Tuning a minibinder against an ATP-cone domain

The starting design is an 88-residue minibinder that lays two helices across an ATP-cone domain-containing protein from Candidatus Pacearchaeota. All structures and binding effects here are computational predictions, with no experiments behind them.

Target: MGSVVKRDGKKQVFMPGKIRKAIEMAAKDIGMPIAKRKELIREVAEPVIKHYKNKRTRASALRKAVLGRIDRRAKAVSVAWRRHDRKKHKK

Starting design: MFERELLRIFRDFLDQARDIFEDFFDEVRYTINVAREEGGVDSRETLRELLQAYEEFLEAMIQLTQIYRENKRELERRERRRRRRRRR

The predicted pose of the binder on its target:
Amino acid sequence: MGSVVKRDGKKQVFMPGKIRKAIEMAAKDIGMPIAKRKELIREVAEPVIKHYKNKRTRASALRKAVLGRIDRRAKAVSVAWRRHDRKKHKK
Amino acid sequence: MFERELLRIFRDFLDQARDIFEDFFDEVRYTINVAREEGGVDSRETLRELLQAYEEFLEAMIQLTQIYRENKRELERRERRRRRRRRR
Repeated sequence: MGSVVKRDGKKQVFMPGKIRKAIEMAAKDIGMPIAKRKELIREVAEPVIKHYKNKRTRASALRKAVLGRIDRRAKAVSVAWRRHDRKKHKK
Repeated sequence: MFERELLRIFRDFLDQARDIFEDFFDEVRYTINVAREEGGVDSRETLRELLQAYEEFLEAMIQLTQIYRENKRELERRERRRRRRRRR
């Protein structure tokens, strides 16, 4: 399992579930049906998880990789995710 | 100073461990709920997803232990340097 380096240099454990949960929450927020949310997670999260699970990666780079895949498949979901990020980080 | 830093490292370890446990239970709950809602989902697929969640949980805990050990070793090295400088 890889690790994620935060802006302050601290290492955190890479947690695939957090990626899946973020996609699910954003997709649910825009009313996406459960079958489509499941398909989106499979198409977006699993390739990213497979690619990064054994690497040391910056949190920002990981986020950009996930959002880039969502942008190509379901832009409304990526817009919802970015809106949620702005609220979380601006506080 | 040294003791406070050690306690902070241990607290960070416990916080991440709790996070890992919570994520594992959330993944299991989600997987089971989706299987129920789809009503005919292949039970092999559901089992595979549960086993994947369990494997990810185990790997996360191993990595967390390694991070904790690395942080503790680094702190101990800094303390040894401080003691050496104070004596010289």

Binder I20, L64 and I67 gather around V13 on a target strand, and binder Q16 hydrogen-bonds to that residue's backbone. Nearby, acidic binder side chains pair with target K11, K18, R20 and K21. Each design is compared with the incumbent, the best so far, and all mutations are in the binder.

We begin with D12F/E27F in the first helix. D12 grazes target K10, while E27 rests on target G17 and forms a salt bridge with target R20. Predicted verdict: a severely impaired binder. No reliable pose emerges. An aromatic ring may be too bulky beside G17, but the two mutations cannot be judged separately.

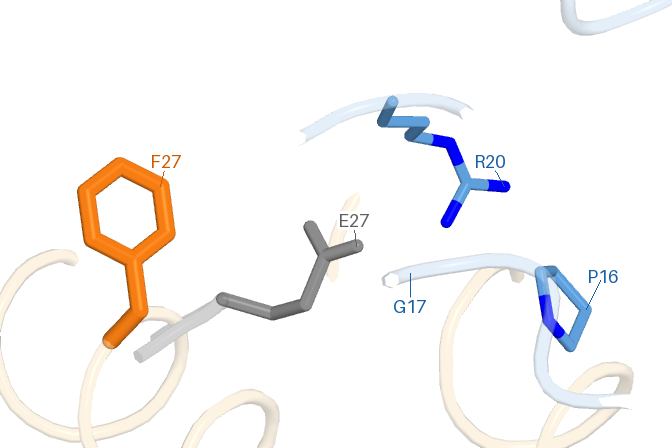
E27F overlaid on the earlier pose near target P16, G17 and R20, with the old side chain gray, the new one orange and target residues blue. Each close-up shows one of several predicted models, with close polar atoms joined by dashes; a bond that most other predictions lack is treated as absent in the text.

I67Q replaces a second-helix side chain lying along target K11, Q12 and V13. The change is predicted to be neutral for binding. Glutamine hydrogen-bonds to the backbone of target K11, perhaps offsetting the lost packing, and binder D23 leaves target M15.

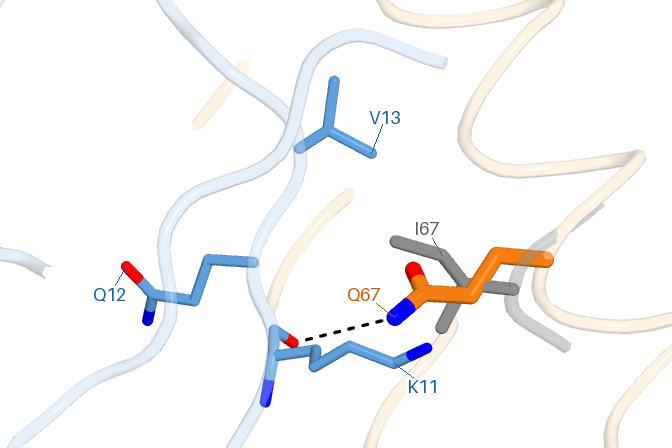
I67Q beside target K11, Q12 and V13.

In E37R/E59D, E37 only brushes target I34, and E59 leans on target M1. Following these mutations, the modelled complex is about equally stable. R37 finds no lasting partner and D59 still reaches M1. Binder E38 loses its salt bridge to target K38 and binder E27 leaves target G17, apparently at little cost.

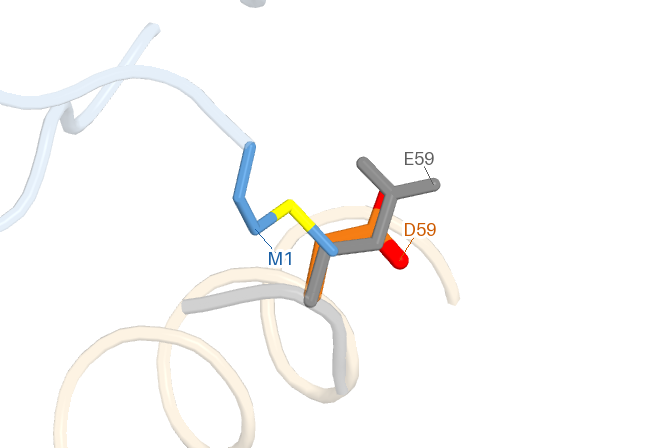
E59D beside target M1.

Y30V alters a first-helix tyrosine that lies against target E24 and hydrogen-bonds to it. Predicted verdict: an impaired binder. Valine is probably too short to reach E24 and has no polar group to offer it. A new hydrogen bond from binder D23 to the backbone of target K18 does not compensate.

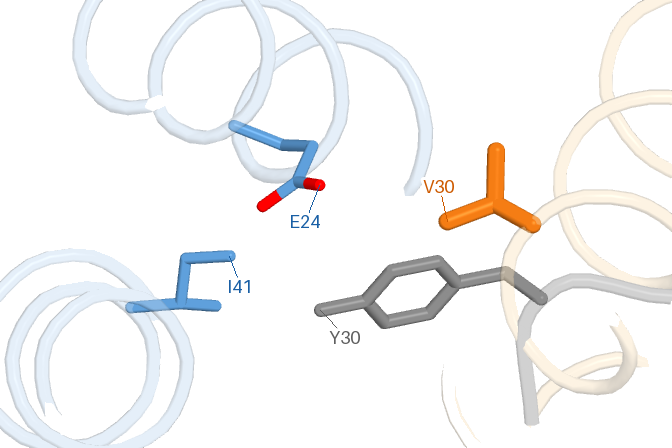
Y30V with target E24 and I41.

I20N changes the first-helix residue nestled against target V13 and M15. The change is predicted to hurt binding badly. The binder no longer settles into a credible pose, probably because a polar amide is a poor partner for these hydrophobic side chains.

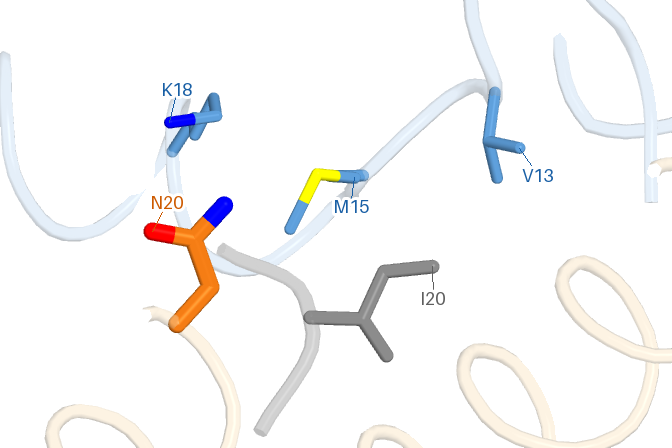
I20N overlaid on the earlier pose near target V13, M15 and K18.

A17L enlarges a first-helix residue with no lasting target contact. Following A17L, the modelled complex is more stable, and this design becomes the incumbent. Leucine also stays clear of the target, but binder Q16 gains a hydrogen bond to the backbone of target K11, and binder E70 a salt bridge to target R56. The effect seems indirect, perhaps through how the helices sit together.

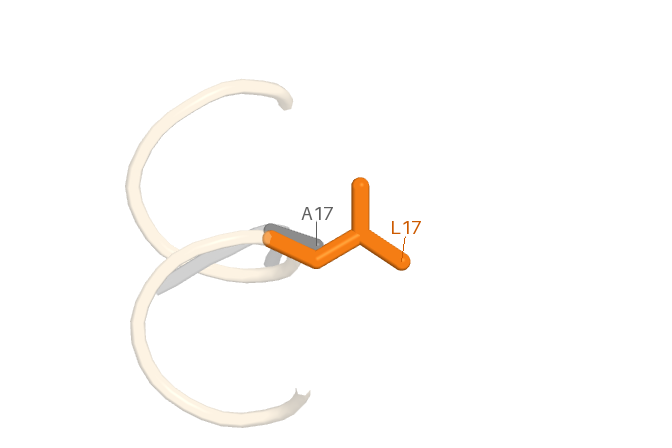
A17L, with no target residue near enough to draw.

G40E adds a charge at a loop position that does not engage the target. Predicted verdict: an equivalent binder. Glutamate finds no partner either, and the loss of binder D23's contact with target M15 makes little apparent difference.

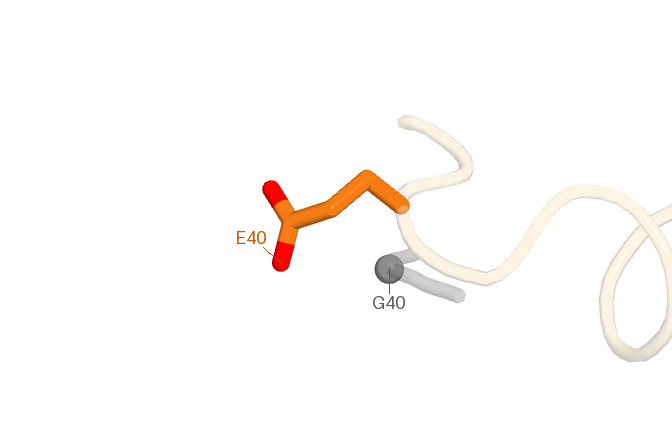
G40E, with no target residue within drawing range.

I20H/E56L alters both helices. I20 touches target V13 and M15, while E56 sits against target P16 and pairs with target R20. The change is predicted to hurt binding severely. No dependable pose is found. Either a polar ring on the hydrophobic patch or the missing salt bridge could be responsible.

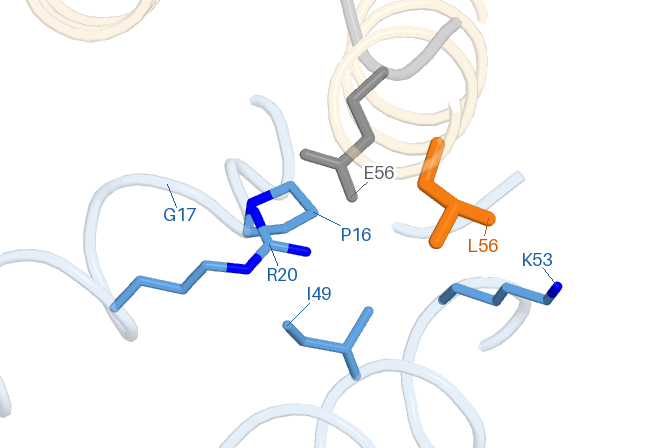
E56L overlaid on the earlier pose near target P16, G17 and R20.

E70L/E74M replaces two second-helix glutamates. Both form salt bridges with target K11, and E70 also pairs with target R56. Following these mutations, the modelled complex is less stable. Neither new side chain holds on to the target, suggesting that this basic patch prefers acidic partners.

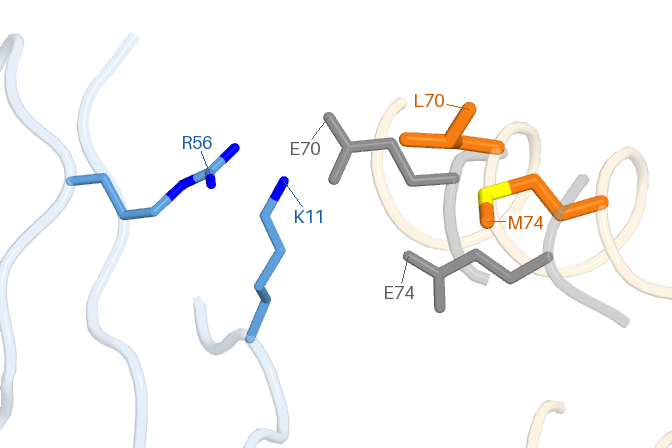
E70L/E74M with target K11 and R56.

In E27A/E59Q, E27 contacts target G17 and R20, and E59 now just skims target M1. Predicted verdict: an improved binder, and the new incumbent. Neither replacement makes a lasting contact, so the contacts do not explain the gain. The E27 salt bridge appears dispensable, which makes its loss an unlikely explanation for the D12F/E27F result.

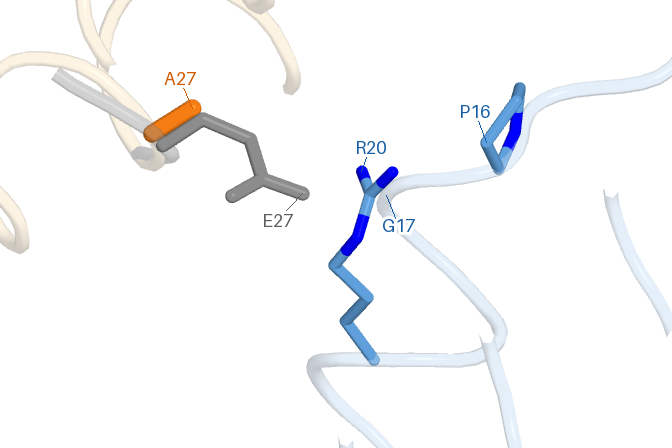
E27A near target P16, G17 and R20.

D12H/D26F replaces first-helix aspartates that, in the incumbent, form salt bridges with target K10 and K21, respectively. The change is predicted to hurt binding. H12 disengages, and F26 lies against target K21 and E24. Binder D23 shifts from target M15 to K18, binder Q16 loses its bond to target K11, and binder Q63 leaves target G2. The ring's packing seems not to repay the combined losses.

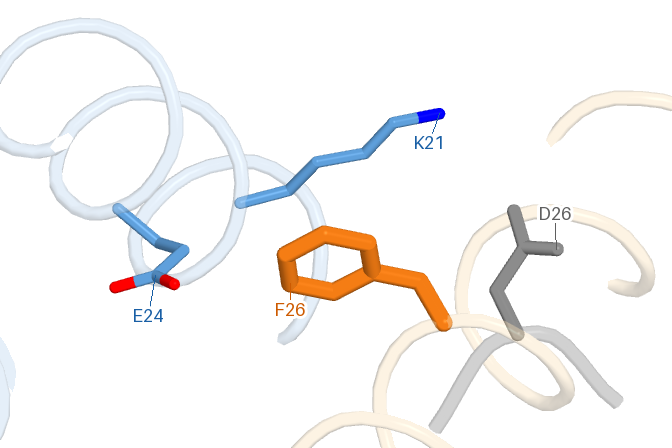
D26F beside target K21 and E24.

Y30R returns to the tyrosine resting on target E24. Following Y30R, the modelled complex is about equally stable. Arginine forms a salt bridge with E24, while binder D26 loses its packing against target K21. Set beside Y30V, this suggests that the position needs enough reach and a polar tip to engage E24.

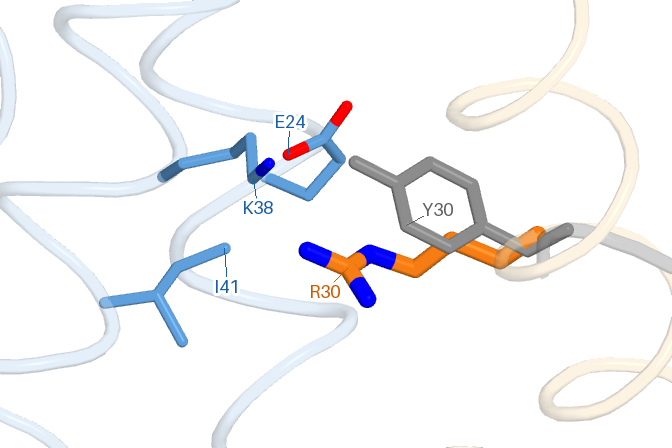
Y30R with target E24, K38 and I41.

E56R reverses the charge of the residue that touches target P16 and pairs with target R20. Predicted verdict: a severely impaired binder. No trustworthy pose remains. This single mutation shows how sensitive the position is, probably because attraction to R20 turns into repulsion.

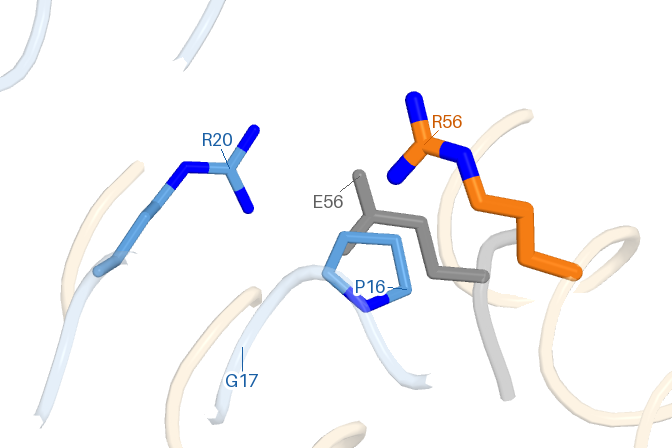
E56R overlaid on the earlier pose near target P16, G17 and R20.

Q52K/E56L changes that glutamate along with Q52, which sits a helical turn away and lightly touches target R20 and E46. The change is predicted to hurt binding greatly. K52 pairs with target E46, L56 lies against target M1 and P16, and binder D23 and Y30 gain contacts. Yet the salt bridge from position 56 to target R20 is gone, a loss shared by every design mutated there and the likeliest cause.

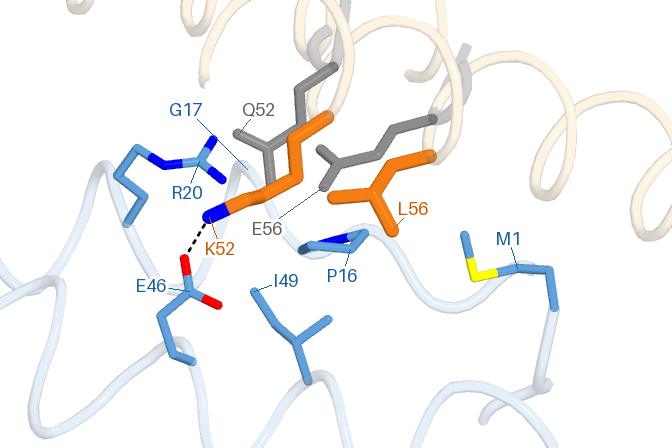
Q52K/E56L with target M1, P16, R20 and E46.

In D23F/Q52R, D23 lies against target M15 and G17 from the first helix, and Q52 again only grazes target R20 and E46. Following these mutations, the modelled complex is more stable, making this the incumbent. F23 spreads across target M15, G17, K18 and K21, where lysine's hydrocarbon stem can suit a ring. R52 pairs with target E46 and lies against target R20 despite their like charges. Binder N71 gains a hydrogen bond to target K11, while binder D19 leaves target M15 and binder D26 releases target K21. Either mutation, or both, could supply the gain.

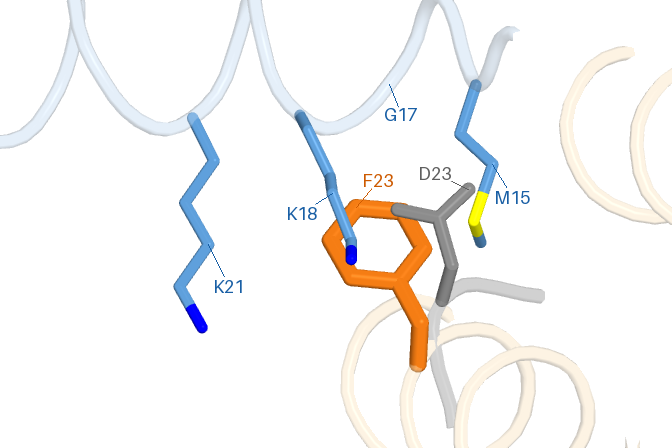
D23F with target M15, G17, K18 and K21.

A27Q/E74D lengthens A27, which makes no lasting contact, and shortens E74, a partner of target K11. Predicted verdict: an equivalent binder. Q27 just brushes target K21. D74 keeps the salt bridge, suggesting that charge matters more than length here. Binder E70 now also leans on K11, and binder N71 loses its bond to it.

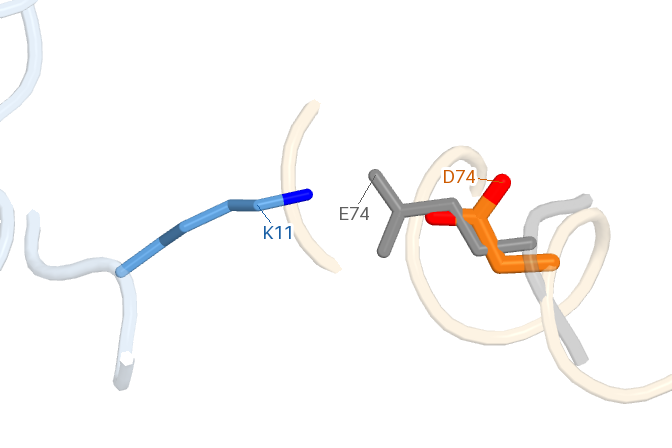
E74D beside target K11.

G40E/I62V changes the unengaged loop glycine and a second-helix isoleucine touching target M1. The change is predicted to be neutral for binding. E40 only skims target K38 and V62 lets go of M1, so that contact seems to contribute little.

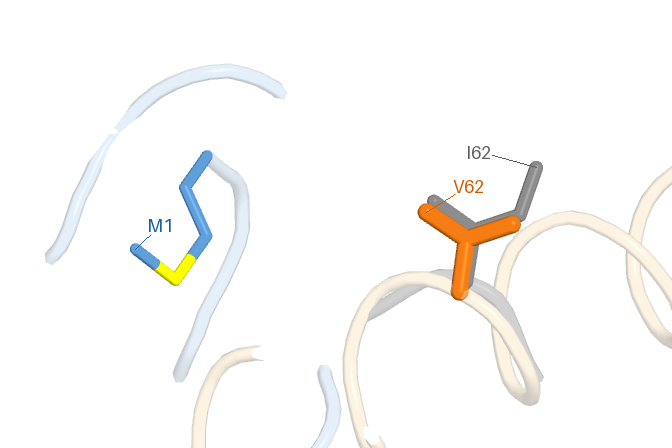
I62V near target M1.

The best design overall therefore carries A17L/D23F/E27A/Q52R/E59Q. It is predicted to bind far better than the start, with a confidently modelled interface.

Final design: MFERELLRIFRDFLDQLRDIFEFFFDAVRYTINVAREEGGVDSRETLRELLRAYEEFLQAMIQLTQIYRENKRELERRERRRRRRRRR

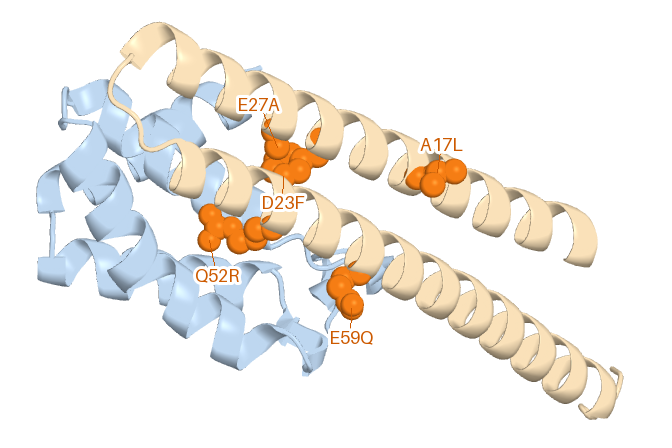
The final complex, with the target pale blue, the binder pale orange and side chains that differ from the start as orange spheres.

For this target, the predictions favor a hydrophobic center bordered by matched charges. Binder I20, L64 and I67 cover target V13, with I20 also meeting M15, although glutamine is tolerated at 67. Binder Q16 and Q63 hydrogen-bond to the neighboring target backbone. Binder position 56 wants an acid facing target R20, positions 70 and 74 do best with acids near target K11, and position 30 takes tyrosine or arginine to reach target E24.

The predictions also favor leucine at binder position 17 and, as pairs, F23 with R52 and A27 with Q59. They disfavor polar residues at binder position 20, leucine or arginine at 56, valine at 30, and hydrophobic replacements for the acidic pairs at 70 and 74 or 12 and 27. Swapping both D12 and D26 for rings is also best avoided.